# Shaping a minibinder against a GGDEF domain

A methionine offers its flexible, oily side chain from a helix of the target, a GGDEF domain-containing protein from Coleofasciculus chthonoplastes. A phenylalanine and a glutamine lie on the next turn, with charged residues and a strand nearby. The binder is a 74-residue minibinder.

Target sequence: MANRRYFDQHLHQEWHHLHIEQSPLSLILCDIDCFQTYNKIYGTAAGDECLQRIADCLRRCVKRTTDVVARYGGEEFAILLPHTNAMGAFQVAEKMREKIKSQGIEFKPPDPFNLPAPVVTVSFGVACLVDPHTDIDTLIMAANQALYLSKQQGRDRVTLSSV

Starting binder: QSVIDEIKKLSKKDIKKIVKALNKDNDDYPLSLDQALKFLEQFLENQKNASESSLSDSSLSSLEQAFEFYKKQQ

Predicted starting complex, target first:
Amino acid sequence: MANRRYFDQHLHQEWHHLHIEQSPLSLILCDIDCFQTYNKIYGTAAGDECLQRIADCLRRCVKRTTDVVARYGGEEFAILLPHTNAMGAFQVAEKMREKIKSQGIEFKPPDPFNLPAPVVTVSFGVACLVDPHTDIDTLIMAANQALYLSKQQGRDRVTLSSV
Amino acid sequence: QSVIDEIKKLSKKDIKKIVKALNKDNDDYPLSLDQALKFLEQFLENQKNASESSLSDSSLSSLEQAFEFYKKQQ
Repeated sequence: MANRRYFDQHLHQEWHHLHIEQSPLSLILCDIDCFQTYNKIYGTAAGDECLQRIADCLRRCVKRTTDVVARYGGEEFAILLPHTNAMGAFQVAEKMREKIKSQGIEFKPPDPFNLPAPVVTVSFGVACLVDPHTDIDTLIMAANQALYLSKQQGRDRVTLSSV
Repeated sequence: QSVIDEIKKLSKKDIKKIVKALNKDNDDYPLSLDQALKFLEQFLENQKNASESSLSDSSLSSLEQAFEFYKKQQ
């Protein structure tokens, strides 16, 4: 699994290619729903196994050698999809969400307040950049805002940014 | 804009035809019908909530092209 440094370098490379080729560049950010609670209940060893299963699932959802799946933070992953418009990126994110949920990783806290399901789920934010004059930070901020809306609107959800 | 409104009025069968046209140009990550409906719902919600009309339009252009192809098949 690529780390954040590799992802940031690859993102900058593909952003430069966008200026040359005028092709779309899509970013998906995702975060495991209520993962801190999961770790508190099942322990960090179970949390690490959960992260591994999610990472493997995410990697299986992308096809091309230019697509990058990276661990972006402790419970956050980033997916970079060069030459992919918002529709394609949305398809990938929805497939990822469905496949992760179908893993059936049990998540049954004593107080299941605000869990979307009795299994581990993931929330996604999708953004696409086609305008070479828009800087890379705008793409990242758009994906982050969309991810926040997914969490606010009930988690276990893909939100498309309006960038 | 008007294309999205027209697509919303279509039956599920007719939306399938538009999705088929879209997927001709999107071989790597083709949308299922369910995914296409979810995408359209999100896209329309973004239009409704946007105070600024500076959306990235590559997906809108793809929808417009697919809809024009669908109209030619009628």

All structures and binding outcomes here are computed, not measured. Each design adds substitutions to the parent, the best binder so far, and is compared with it.

## 1. p.Leu31Ile/p.Glu52Lys

Binder Leu31, in a loop, rests against the target's Met87 and Gln91, while Glu52, in another loop, has no lasting contact. With p.Leu31Ile/p.Glu52Lys, the modelled complex seems more tightly bound, and this becomes the parent.

Ile31 keeps the same partners, Lys52 stays free, and binder Gln35 now also meets target Gln91. Isoleucine's branching may seat the loop better, but the charge reversal at 52 could equally be responsible.

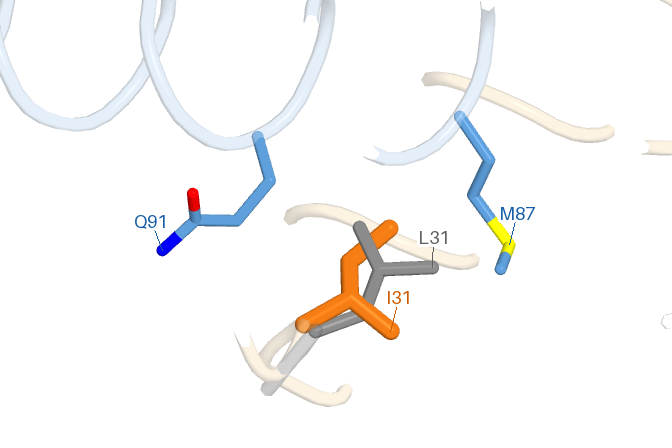
Close-up of p.Leu31Ile with target Met87 and Gln91, showing the old side chain in gray, the new one in orange and target residues in blue. Here and below, any dashes link polar atoms that lie close in one sampled model; only those that persist from model to model count as bonds in the text.

## 2. p.Pro30Thr/p.Ser56Leu

Binder Pro30, in a loop, hydrogen-bonds through its backbone to target Gln91. Ser56, in helix 4, has no regular partner. For this variant, predicted affinity falls, and the parent stays.

The binder cannot be placed reliably, so there are no new contacts to read. Losing proline's rigidity may loosen the loop, though the leucine could also contribute.

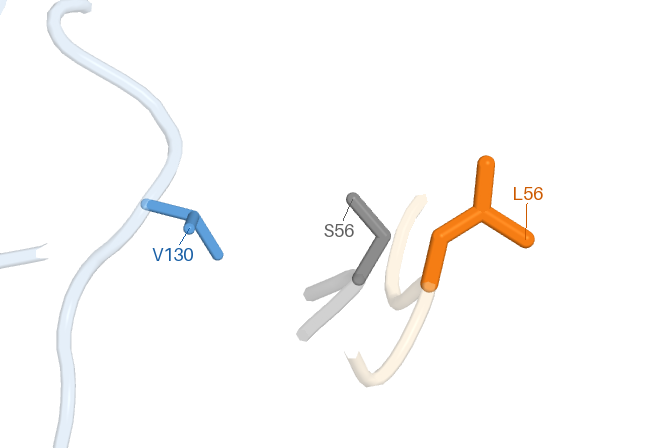
Close-up of p.Ser56Leu near target Val130, with the variant laid onto the parent's pose.

## 3. p.Tyr29Trp/p.Phe39Val

Binder Tyr29, in the same loop as Pro30, lies against target Val62, Lys63, Arg64 and Val92, and hydrogen-bonds to Asp67 and the Lys63 backbone. Phe39, in helix 3, covers target Ala86, Met87, Phe90 and Leu160. The variant is predicted to bind far more loosely than the parent and is dropped.

No trustworthy arrangement emerges. Tryptophan is bulkier than tyrosine and lacks its hydroxyl, while valine is probably too short to span the patch under Phe39. Either could account for the loss.

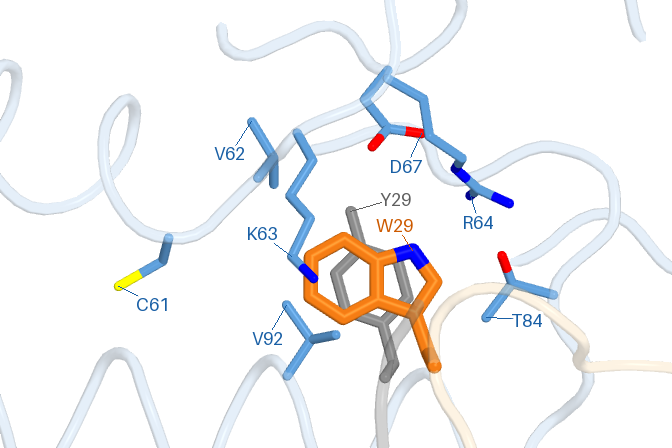
Close-up of p.Tyr29Trp with target residues including Val62, Lys63, Arg64, Asp67 and Val92.

## 4. p.Ile31Thr/p.Gln35Ser/p.Phe39Lys

Binder Ile31 touches target Met87 and Gln91, Gln35 in helix 3 touches Gln91 and Glu94, and Phe39 sits on the hydrophobic patch around Met87 and Phe90. The predicted effect on binding is strongly negative, so the parent is kept.

The model settles on no dependable docking. Burying lysine's charge on an oily surface would be costly, and threonine and serine offer less nonpolar surface than the residues they replace, but the blame cannot be divided.

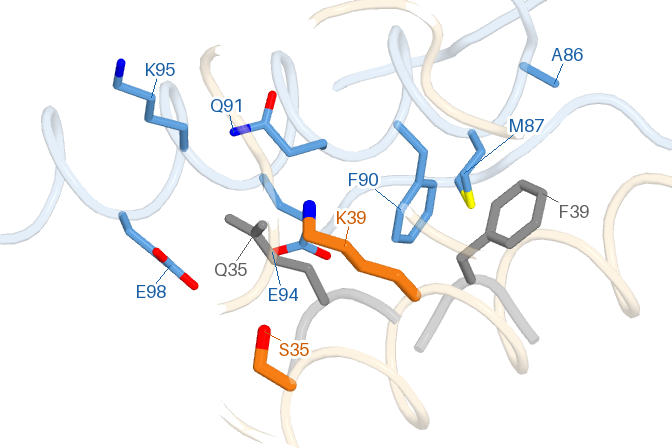
Close-up of p.Phe39Lys and p.Gln35Ser near target Met87, Phe90, Gln91 and Glu94, with the variant laid onto the parent's pose.

## 5. p.Pro30Asn

Here binder Pro30, with its backbone bond to target Gln91, changes alone. Swap in asparagine and the result is predicted to be a weaker binder, which is set aside.

Its position on the target is uncertain. Asparagine has the same backbone carbonyl to offer, so proline's value probably lies in restricting the loop's shape. That reading also fits the threonine in design 2.

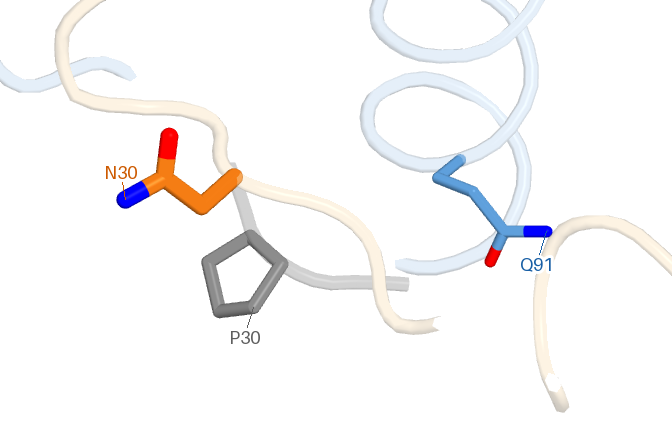
Close-up of p.Pro30Asn with target Gln91.

## 6. p.Tyr29Phe

This substitution removes only the hydroxyl from binder Tyr29, which hydrogen-bonds to target Asp67 and the Lys63 backbone. Predicted affinity after p.Tyr29Phe is greatly reduced, and the parent stands.

Although the ring remains, no convincing complex is found. The hydroxyl probably anchors the loop by pairing with the Asp67 carboxylate, a role that neither phenylalanine nor tryptophan can fill in the same way.

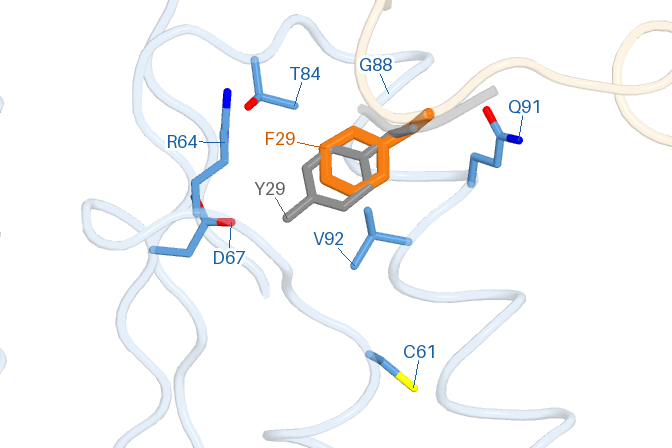
Close-up of p.Tyr29Phe with target residues including Arg64, Asp67, Gly88 and Val92.

## 7. p.Gln42Arg/p.Ser56Leu/p.Ser58Ala

Binder Gln42, in helix 3, contacts target Phe90, Thr159 and Leu160 and hydrogen-bonds to the backbone of Val158 and Leu160. Ser56 and Ser58, in helix 4, have no consistent partners. With these substitutions, the modelled complex seems much more loosely bound, and none is kept.

The binder's placement is again unresolved. Glutamine's amide can both donate and accept hydrogen bonds along a strand edge, whereas the longer arginine side chain only donates. That makes p.Gln42Arg a suspect, but p.Ser56Leu also appears in design 2 and is never tested alone.

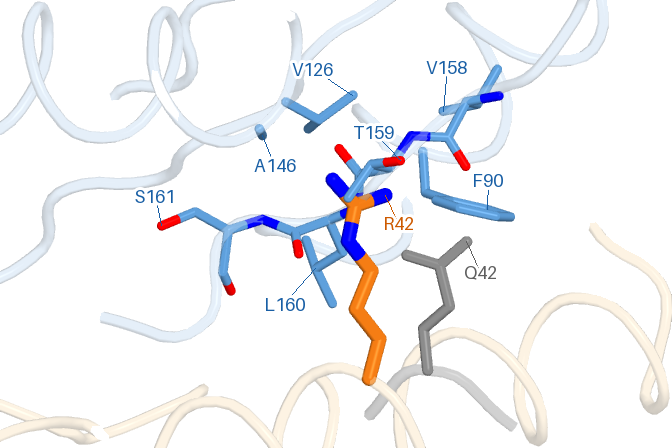
Close-up of p.Gln42Arg near target Phe90, Val158, Thr159 and Leu160, with the variant laid onto the parent's pose.

## 8. p.Ile31Val/p.Gln35Val/p.Leu55Ser

Binder Ile31 leans on target Met87 and Gln91, and Gln35 on Gln91 and Glu94. Leu55, in helix 4, makes no persistent contact. For this variant, predicted affinity rises, and it becomes the parent.

Val31 retains only Met87, and Ser55 stays free, while Val35 adds target Phe90 to the old partners. The backbone bond to target Gln91 passes from binder Pro30 to Ser32. A compact hydrophobic group beside Phe90 is a plausible source of the gain, though the substitutions are not separated.

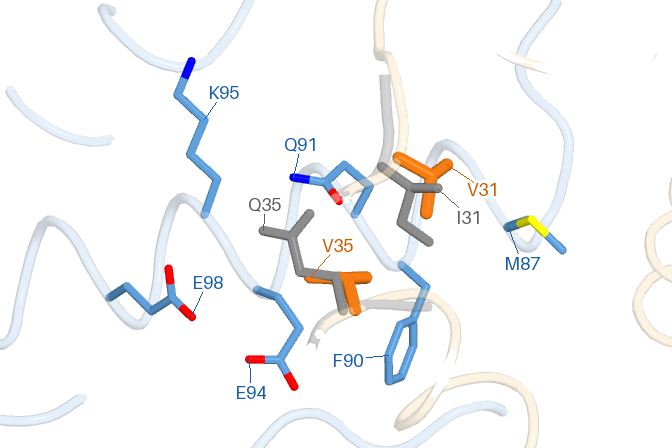
Close-up of p.Gln35Val and p.Ile31Val with target residues including Met87, Phe90, Gln91 and Glu94.

## 9. p.Val31Ile/p.Ala36Phe/p.Ser62Leu

Binder Val31 touches target Met87, Ala36 in helix 3 has no stable contact, and Ser62 in helix 4 just grazes target Asn85. The variant is predicted to bind more tightly than the parent and replaces it.

Ile31 regains target Gln91, Phe36 brushes Met87, and Leu62 still only skims Asn85. All three add nonpolar bulk, which may enclose the methionine better or firm up the binder's own core. None can claim the credit alone.

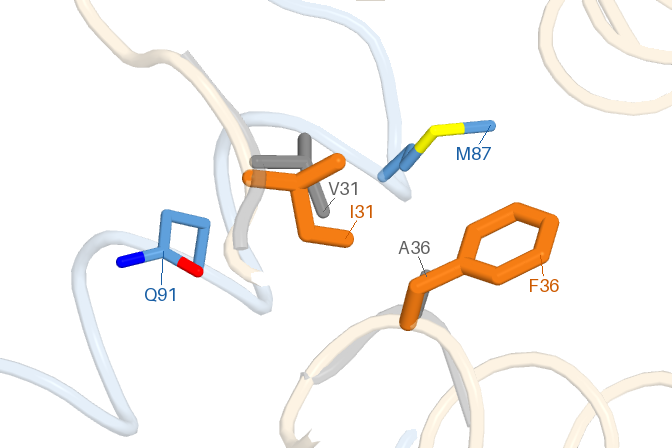
Close-up of p.Val31Ile and p.Ala36Phe with target Met87 and Gln91.

## 10. p.Asp28Thr

Binder Asp28, in a loop, forms a salt bridge with target Arg64 and a backbone hydrogen bond to Lys63. The predicted effect of p.Asp28Thr on binding is about neutral, so the parent keeps aspartate.

Thr28 loses the salt bridge but preserves the backbone bond and lies against both target residues. The charge pair may be worth little, or the added packing may compensate for it.

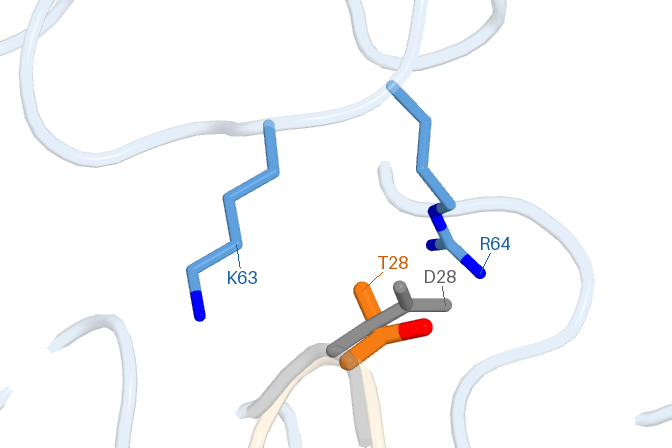
Close-up of p.Asp28Thr with target Lys63 and Arg64.

## 11. p.Ser58Asn

Binder Ser58 now lightly touches target Pro24, Asn85 and Val130. Swap in asparagine and the design is expected to bind much like the parent, which stays.

Asn58 grazes only Asn85. Target Met87 gains firmer contact with binder Phe36 and loses binder Leu63. This marginal position seems to accept either small polar residue.

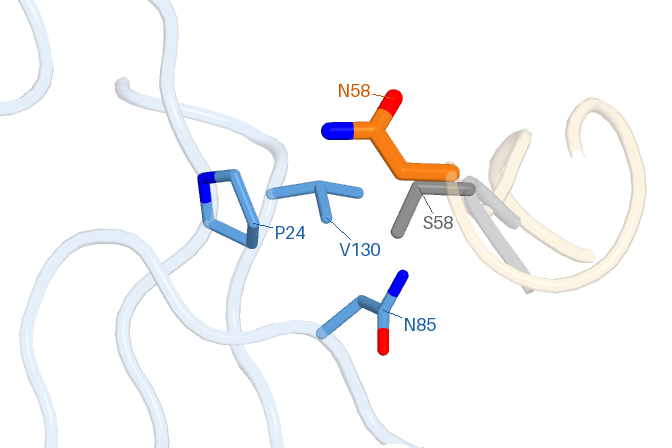
Close-up of p.Ser58Asn with target Pro24, Asn85 and Val130.

## 12. p.Lys38Phe

Binder Lys38, in helix 3, lies across target Phe90 and forms a salt bridge with Glu94, although the like-charged Arg97 is close. Predicted affinity after p.Lys38Phe is sharply reduced, and the substitution is dropped.

No binding mode can be assigned with confidence. Lysine probably serves twice here, with its hydrocarbon stem on the ring and its charged tip at the glutamate. Phenylalanine forfeits the charge and may be too wide for the space.

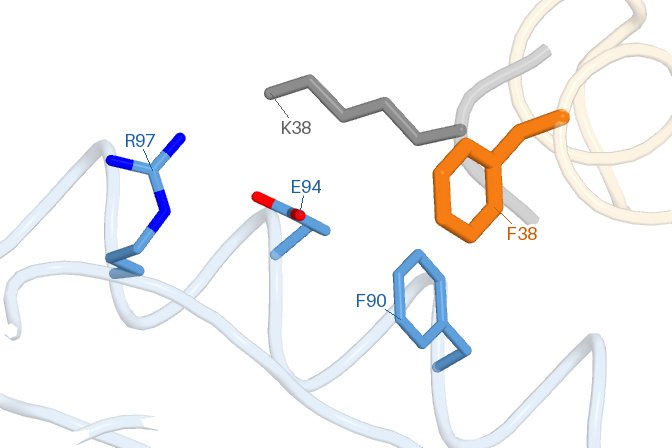
Close-up of p.Lys38Phe with target Phe90, Glu94 and Arg97.

## 13. p.Val35Gly

Binder Val35 nestles against target Phe90, Gln91 and Glu94. With p.Val35Gly, the modelled complex seems more loosely bound, so valine stays.

Gly35 hardly reaches Phe90 and Gln91, and binder Leu63 loses target Met87. Removing the side chain probably leaves a gap, and glycine also tends to destabilize helices.

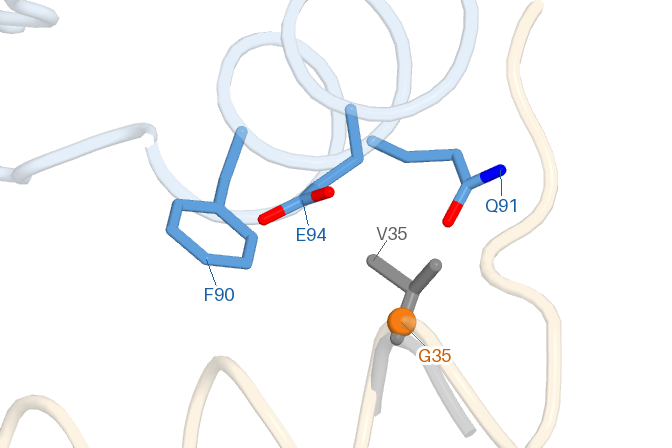
Close-up of p.Val35Gly with target Phe90, Gln91 and Glu94.

## 14. p.Ala50Gly

Binder Ala50 sits in the loop between helices 3 and 4, without regular target contact. For the p.Ala50Gly variant, predicted affinity rises, making it the new parent.

Gly50 has no steady partner either. However, binder Ser51 now meets target Ser162 and hydrogen-bonds to its backbone, and binder Ser55 reaches target Cys128. Glycine's backbone freedom, a likely liability in the helix at 35, may let this loop turn toward the target.

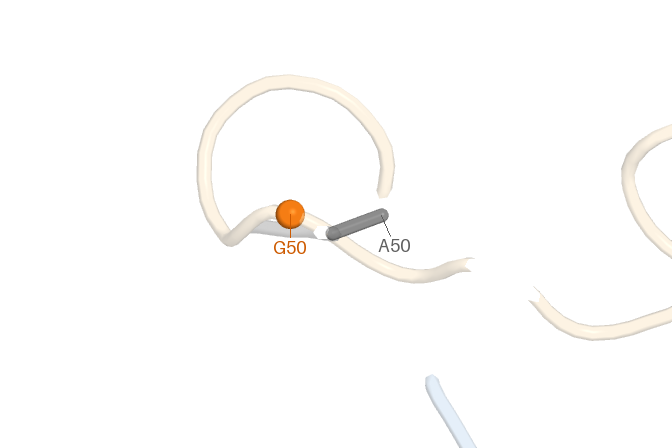
Close-up of p.Ala50Gly, with no target residue near enough to be drawn.

## 15. p.Asn26Leu

Binder Asn26, in the loop after helix 2, has no lasting target contact. The p.Asn26Leu variant is predicted to be on par with the parent and is not carried forward.

Leu26 reaches target Met87, but binder Ile31 loses it. One hydrophobic contact seems simply to replace another.

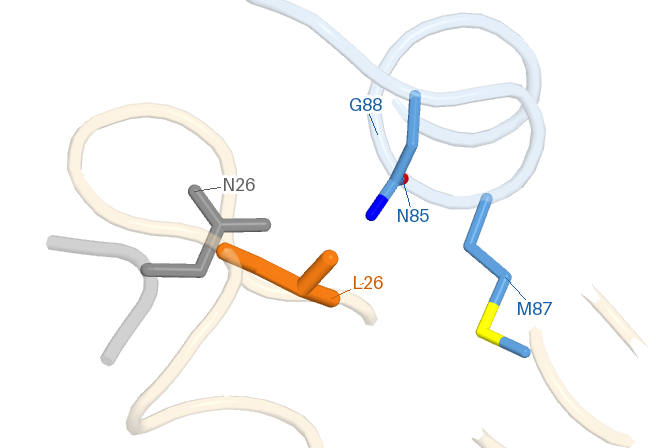
Close-up of p.Asn26Leu with target Asn85, Met87 and Gly88.

## 16. p.Ser59Thr

Binder Ser59, in helix 4, makes only glancing contact with target Ala86. The predicted effect of p.Ser59Thr on binding is positive, and the substitution is kept.

Thr59 lightly touches both Ala86 and Met87. Binder Phe43 gains target Leu160, and binder Leu62 takes over from Leu63 on Met87. The added methyl may nudge the helices into a better fit, since threonine's own contacts are too slight to explain much.

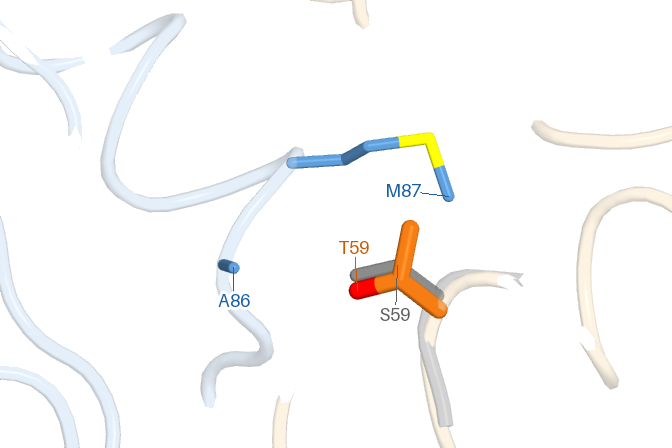
Close-up of p.Ser59Thr with target Ala86 and Met87.

## The resulting binder

Design 16 is the best overall, with a confidently modelled interface and far better predicted binding than the start. It carries p.Leu31Ile/p.Gln35Val/p.Ala36Phe/p.Ala50Gly/p.Glu52Lys/p.Leu55Ser/p.Ser59Thr/p.Ser62Leu.

Final binder: QSVIDEIKKLSKKDIKKIVKALNKDNDDYPISLDVFLKFLEQFLENQKNGSKSSSSDSTLSLLEQAFEFYKKQQ

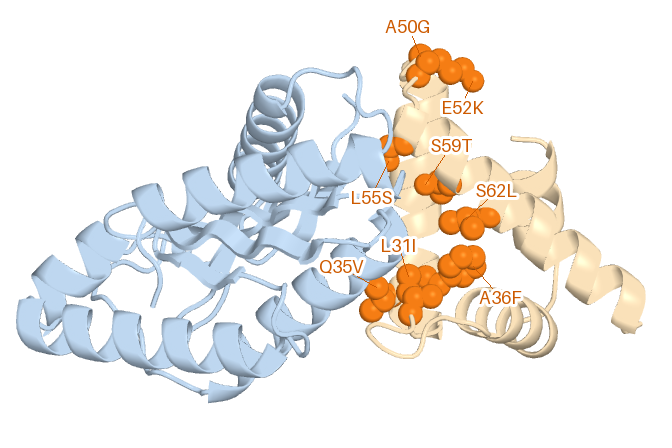
The whole final complex, with the target pale blue, the binder pale orange and side chains that differ from the start as orange spheres.

## What this target wants

The predictions favor a hydrophobic collar around target Met87, supplied by binder Leu22, Ile31, Phe36, Phe39 and Leu62. Binder Val35 and Phe39 cover target Phe90, and Phe39 and Phe43 reach Leu160. A compact nonpolar side chain suits position 35, and a large aromatic appears to suit 39, although that position changes only alongside others.

Around this center they favor precise polar partners: tyrosine at binder position 29 for target Asp67, and lysine at 38 for Glu94. The amides of binder Gln42 and Asn46 bond to the target backbone between Val158 and Ser161, though neither is tested alone. Proline is preferred at binder position 30, glycine at 50 and threonine at 59, probably for how they position their neighbors. Positions 26, 28 and 58 tolerate the substitutions tried.

The predictions argue against removing the Tyr29 hydroxyl, replacing Pro30, or putting glycine at 35 or phenylalanine at 38. Less directly, they also disfavor a small or charged residue at 39 and arginine at 42.